The target is a YgiT-type zinc finger protein from Desulfobacterales.

Target sequence: MNCIFCQSEINDDDILKDGIDARVAGEKTFPLEYNCPECIHVWVTESCAGRFPLDPFFQDPERRITLSRCIRKLCEQNHDNRLQGPLSLQKLSYLWMKK

Starting binder: SKKEARKEARKIIKKIEAALKEGRELSRKLRKLEAEGKEDSKEYIELTNQMLNTLDVVAFLINELKYLLEKAGIYGEFAPAVARAQIGLYRLIQ

Every structure and every effect on binding described here comes from computational prediction, not from measurement.

D56E — predicted call: far worse. In the starting design, D56 on the binder's second helix lies against the target's K91 and forms a salt bridge with it. With glutamate there, the binder can no longer be placed on the target with confidence. The swap keeps the charge and adds only a methylene group, which suggests that the carboxylate has to sit at a particular distance from the helix. D56 stays.

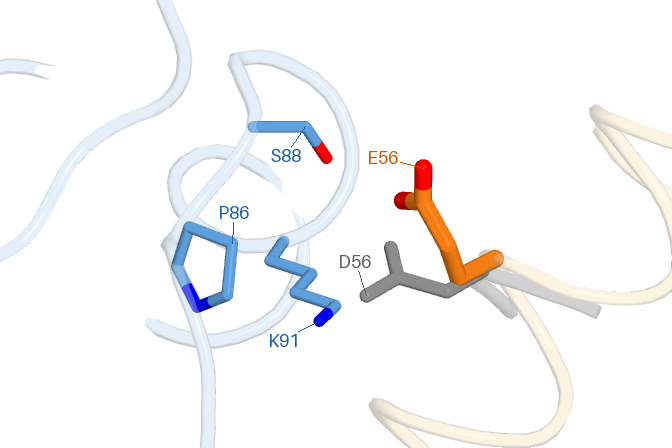
D56E near the target's P86, S88 and K91, with the old side chain in gray, the new one in orange and target residues in blue. Here and below, any dashes link polar atoms that lie close in one sampled model; the text counts only contacts that most of the models share.

Engagement of the target by the L52M variant is predicted to intensify. Leucine at this second-helix position rests against the target's K91, Y94 and L95. Methionine keeps those neighbors and also reaches the target's L74, while farther along the helix the binder's A59 settles against target Q90. A longer, unbranched and more flexible side chain probably fills this largely nonpolar patch more completely. L52M is carried forward.

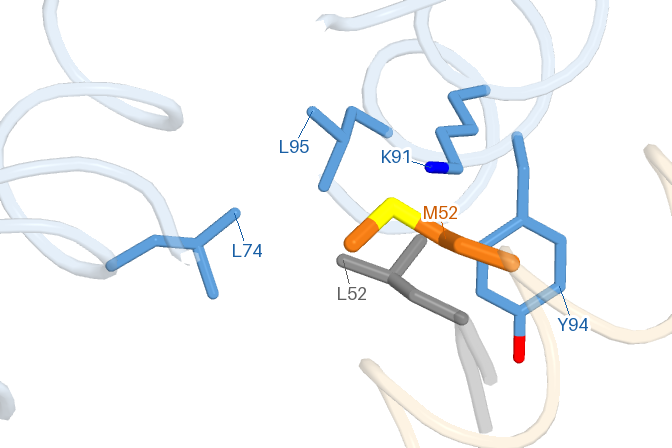
L52M among the target's L74, K91, Y94 and L95.

The binder bearing I93V is predicted to underperform the best design so far by a wide margin. Position 93 lies near the end of the third helix, where isoleucine and valine both contact the target's S93. The visible loss is elsewhere, as binder A59 comes away from target Q90. Removing a methyl group here may alter how the neighboring helix seats itself, so the design keeps isoleucine.

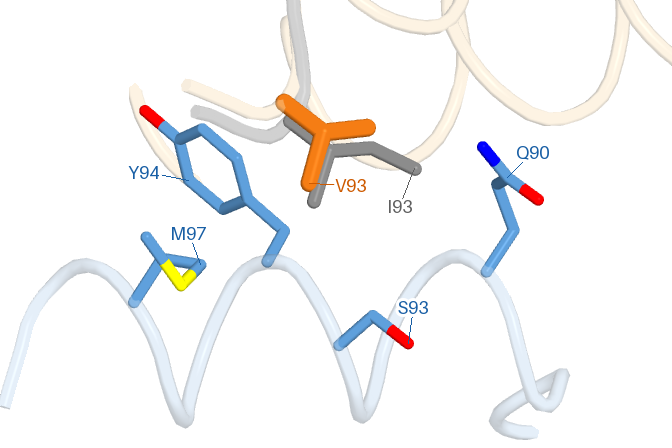
I93V with the target's Q90, S93, Y94 and M97.

The computed annotation for N49H/E64F is affinity-reducing. Both swaps fall on the second helix. N49 leans on the target's Q84, whereas histidine only grazes target L74, Q77 and Q84. Position 64 has no lasting contact with the target as either glutamate or phenylalanine. The looser fit at 49 is a possible cause, but the swaps arrive together and their effects cannot be separated. Neither is kept.

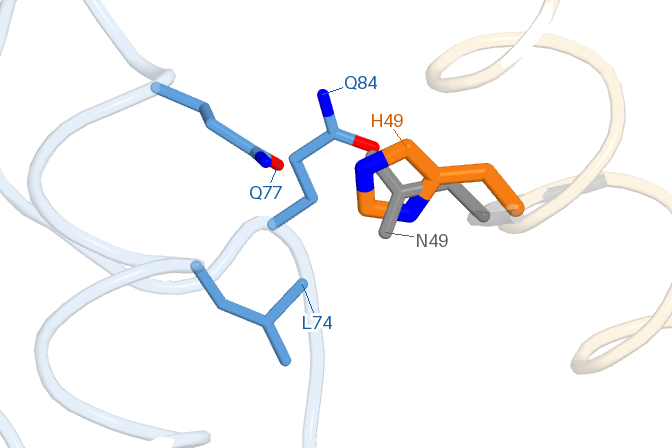
N49H beside the target's L74, Q77 and Q84.

Now, when it comes to M51S, predicted binding gets worse. M51, on the second helix, lies against the target's Y94, and serine hardly reaches that residue. Methionine is a good partner for an aromatic ring because it offers a pliable nonpolar chain and a polarizable sulfur. A short hydroxyl-bearing side chain presumably leaves that side of the tyrosine poorly covered. M51 remains.

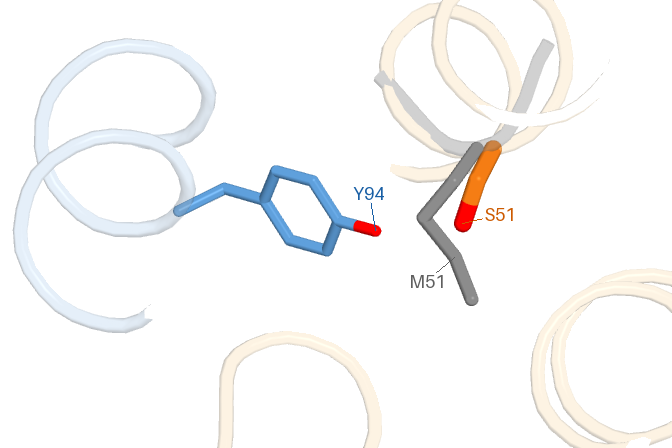
M51S next to the target's Y94.

N53S/E64K — predicted call: far worse. From the second helix, N53 makes a hydrogen bond to the target's K91, which the shorter serine merely brushes. Position 64 stays out of steady contact, although the swap reverses its charge. Losing the hydrogen bond is a plausible cost, and a more positive binder may also suit this lysine-rich site less well. The variant does not tell these explanations apart, and both swaps are dropped.

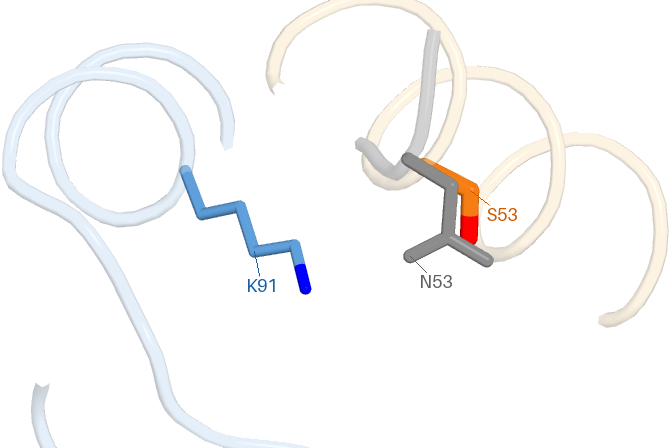
N53S and the target's K91.

With D40E, modelled engagement of the target grows stronger. D40 sits in the loop between the binder's first and second helices and, in the best design so far, only skims the target's K73. The glutamate makes no persistent target contact in this variant, so the contacts do not explain the gain. D40E is carried forward alongside L52M.

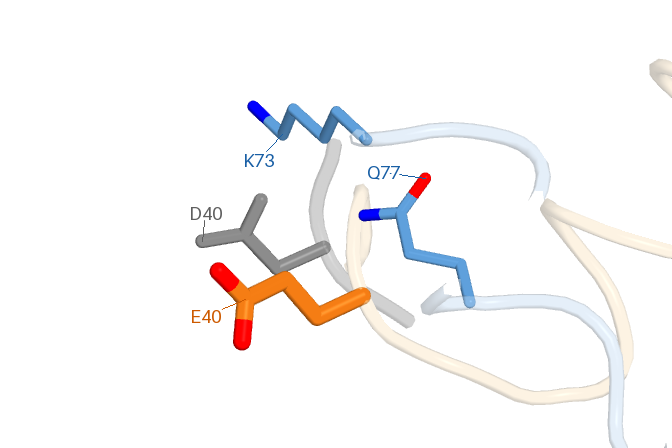
D40E with the target's K73 and Q77.

The binder bearing I93M is expected to underperform the best design so far. In that design, I93 contacts the target's Q90 and S93. Methionine retains both and adds target Y94, which shows that touching more of the target need not help. Isoleucine may supply the right bulk in a more rigid form, whereas methionine gives up more freedom of movement when it is held in place. I93 is retained.

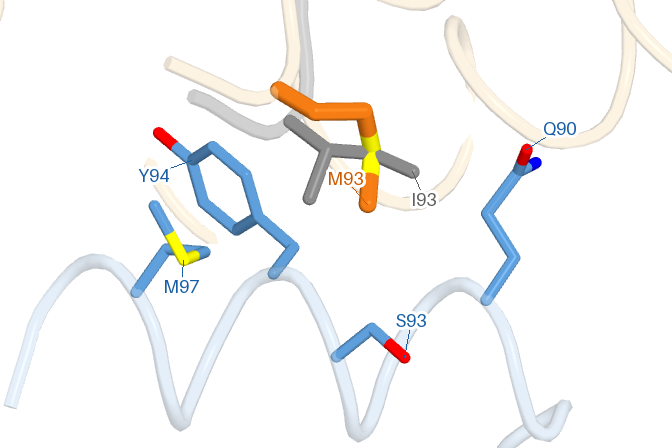
I93M among the target's Q90, S93, Y94 and M97.

For E34D, the predicted annotation is strongly affinity-reducing. E34 extends from the first helix to form a salt bridge with the target's K98, while aspartate finds no stable partner on the target. The binder's terminal Q94 picks up a backbone hydrogen bond to that lysine, and binder L55 loses its contact with target Q90. The likely reading is that the shorter acid cannot span the gap and the new hydrogen bond is a poor substitute. The design keeps E34.

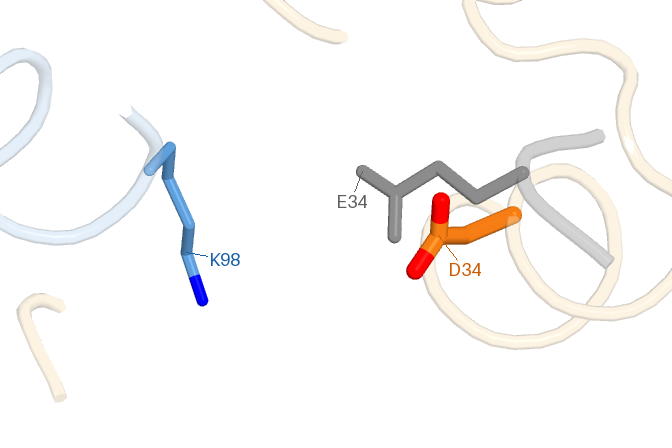
E34D and the target's K98.

When it comes to A59P, computed binding gets much worse. Alanine and proline both sit against the target's Q90, but the preceding turn of the second helix changes its contacts. Binder L55 trades target Q90 for K91, and binder D56 loses its hydrogen bonds to target S88 and Q90. Proline lacks the backbone amide hydrogen that a helix relies on, so it probably distorts the segment that presents those residues. The swap is discarded.

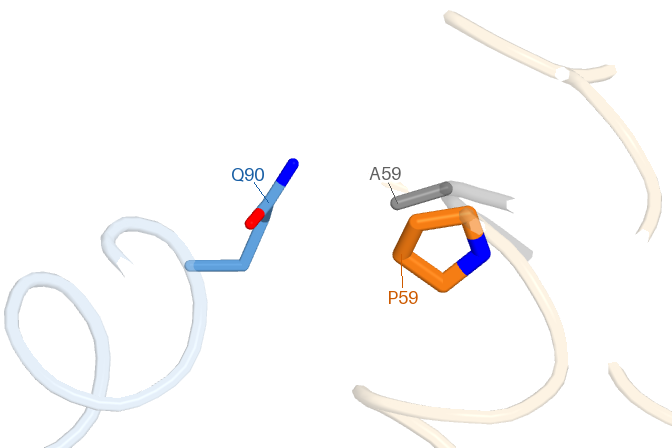
A59P beside the target's Q90.

L55I — predicted call: far worse. Either side chain at this second-helix position contacts the target's Q90 and Y94, yet with isoleucine the adjacent binder residue D56 loses its hydrogen bond to Q90. Leucine and isoleucine have the same atoms, but isoleucine branches closer to the backbone. That difference in shape may be enough to disturb the polar contacts next door. L55 stays.

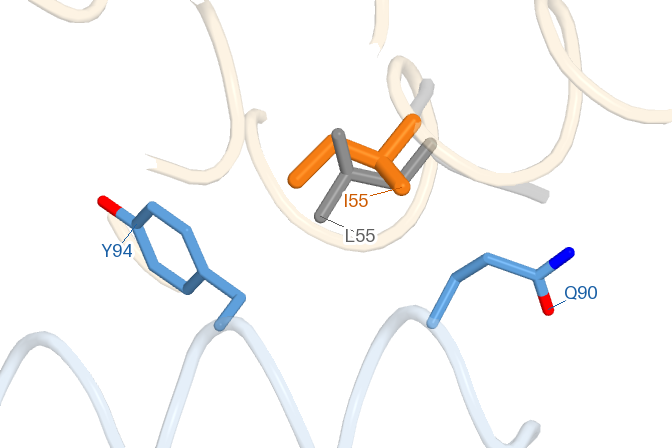
L55I with the target's Q90 and Y94.

Engagement of the target by the F60N/I87V variant intensifies in the prediction. Position 60 is on the second helix and position 87 on the third, and neither holds a steady contact with the target before or after. The interface contacts therefore offer no explanation. An effect on the binder's own packing is conceivable, but neither swap can take the credit alone. Both join L52M and D40E in the best design so far.

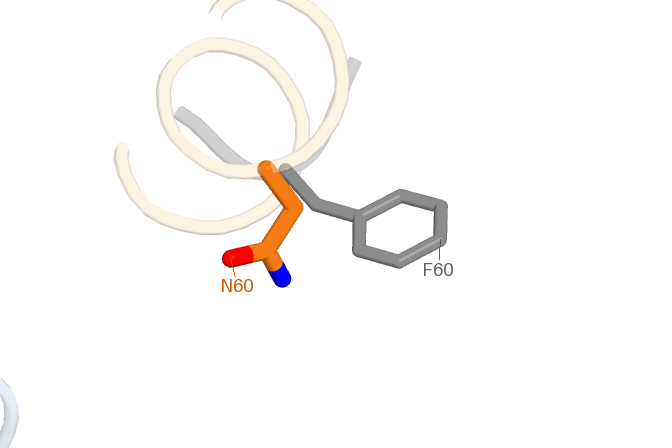
F60N on the binder, with no target residue close enough to be drawn.

The binder bearing A59K is predicted to fall far short of the best design so far. Alanine fits against the target's Q90, whereas lysine makes only glancing contact with it. The binder also shifts on the target, and its I93 parts from target S93. A long, charged side chain seems hard to accommodate where a methyl group allowed a close approach. Alanine is kept.

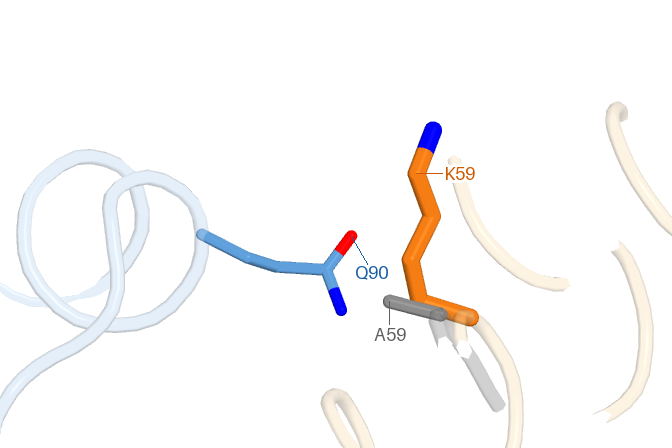
A59K next to the target's Q90.

The modelled annotation for A59M/L92V is sharply affinity-reducing. Methionine at 59 scarcely meets the target's Q90. On the third helix, L92 has a marginal contact with target Y94 that valine does not sustain. Elsewhere, binder D56 loses its hydrogen bond to target Q90, and binder I93 moves from target S93 to M97. Either swap could contribute, although the result agrees with the proline and lysine variants in suggesting that position 59 has little tolerance for replacing alanine. Neither swap is adopted.

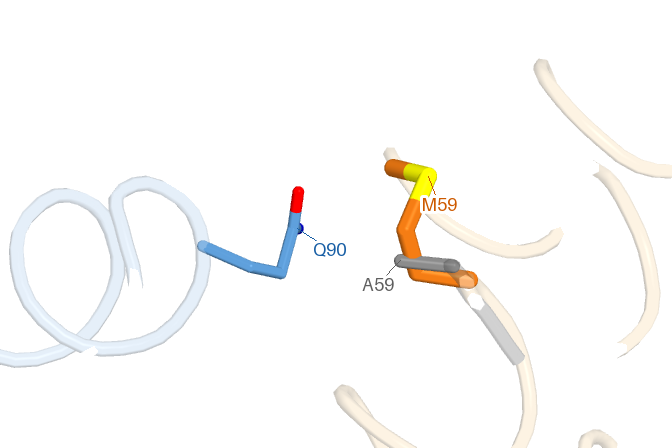
A59M and the target's Q90.

Now, with I45S/N49H, predicted binding gets much worse. On the second helix, I45 rests on the target's Q77, and serine replaces that packing with a hydrogen bond. N49 by this stage only brushes target L74 and Q84, while histidine both presses against Q84 and hydrogen-bonds to it. New hydrogen bonds must compete with water, so they may not repay the loss of isoleucine's nonpolar surface. However, N49H has now appeared in two unfavorable variants without being tested alone, and the blame cannot be assigned to I45S. Both swaps are set aside.

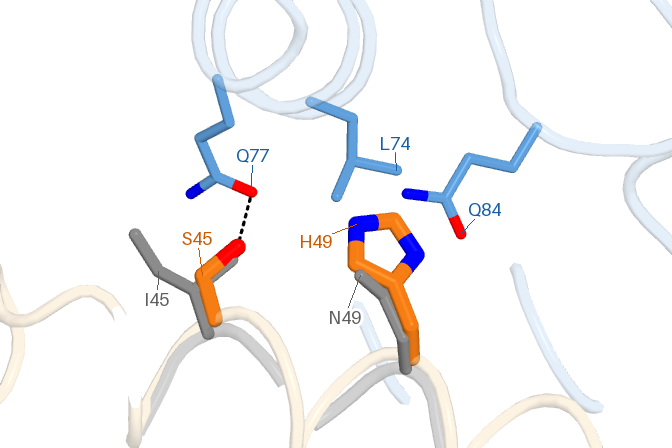
I45S/N49H with the target's L74, Q77 and Q84.

D56L — predicted call: far worse. In the best design so far, D56 hydrogen-bonds to the target's S88 and Q90 as well as lying against K91 and pairing with its charge. Leucine can make none of those polar interactions, and the variant yields no reliable placement on the target. Taken with D56E, this suggests that the site needs both the polar end and the short reach of aspartate. D56 is kept.

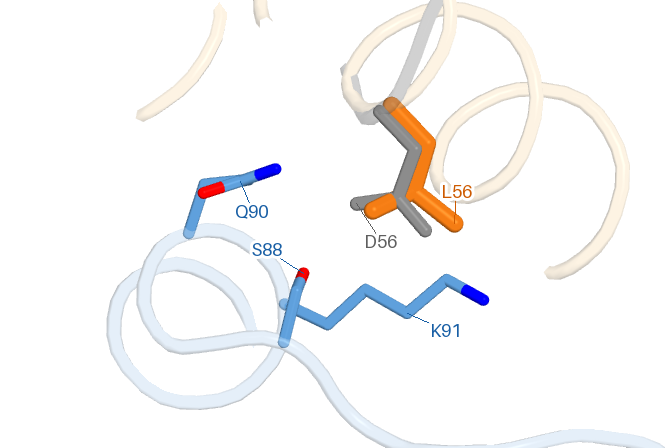
D56L laid onto the earlier design's pose, with the target's S88, Q90 and K91.

Engagement of the target by the N53D/V87E variant is predicted to persist about unchanged. The hydrogen bond from binder N53 to target K91 becomes a salt bridge, while position 87 on the third helix still has no regular target contact. Aspartate has nearly the shape of asparagine, and its added attraction may be offset by the cost of shedding water. The two swaps could also be cancelling each other. With no clear gain, neither is carried forward.

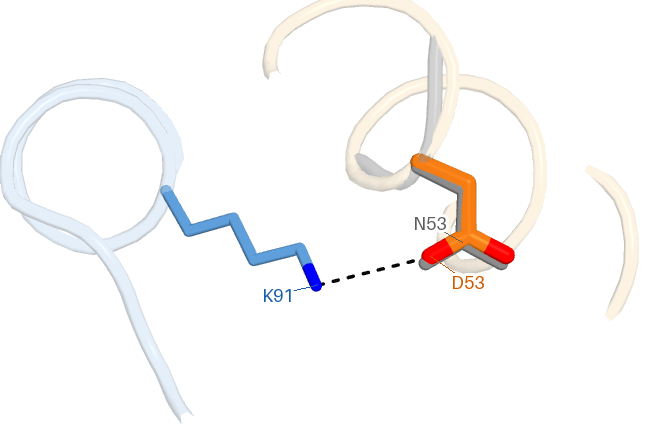
N53D beside the target's K91.

The best design overall carries D40E/L52M/F60N/I87V. It is predicted to bind far better than the starting design, and its interface is modelled with confidence.

Final binder: SKKEARKEARKIIKKIEAALKEGRELSRKLRKLEAEGKEESKEYIELTNQMMNTLDVVANLINELKYLLEKAGIYGEFAPAVARAQVGLYRLIQ

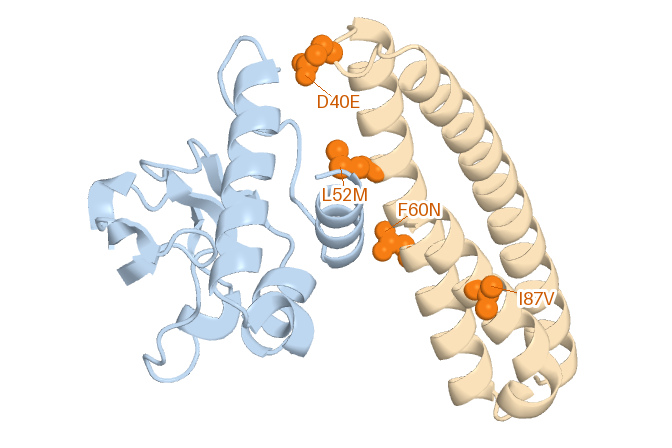
The whole final complex, with the target in pale blue, the binder in pale orange and the side chains of D40E/L52M/F60N/I87V as orange spheres.

The predictions favor a binder whose second helix fits closely against the target's Q90, K91 and Y94. Its polar center is D56, which links target S88, Q90 and K91 and tolerates neither glutamate nor leucine. Binder position 53 supports it with another partner for K91. Asparagine serves there, and aspartate appears acceptable, though it is seen only in a paired swap.

Around this center, the predictions favor nonpolar side chains of particular shapes. On the binder, that means methionine at 51 against target Y94, methionine at 52 reaching target L74, K91, Y94 and L95, and leucine at 55 against target Q90 and Y94. Position 59 does best with a small, helix-friendly alanine beside target Q90. Position 93 prefers isoleucine to valine or methionine against target Q90 and S93. Isoleucine at 45, on target Q77, also looks worth keeping, on less direct evidence.

Toward the edges, the favored residues are acids with enough reach for the target's lysines. Binder E34 pairs with K98, and in the final complex binder E40 pairs with K73, although that bridge is not steady when the swap first appears. F60N/I87V is favored as a pair, for reasons the contacts do not reveal.

The predictions argue against proline or a long side chain at binder position 59, against shrinking 34, 51 or 93, and against branching near the backbone at 55. They also warn against assuming that a conservative swap is safe or that an extra contact is a gain, because on this target the length and shape of a side chain appear to matter as much as its chemical class.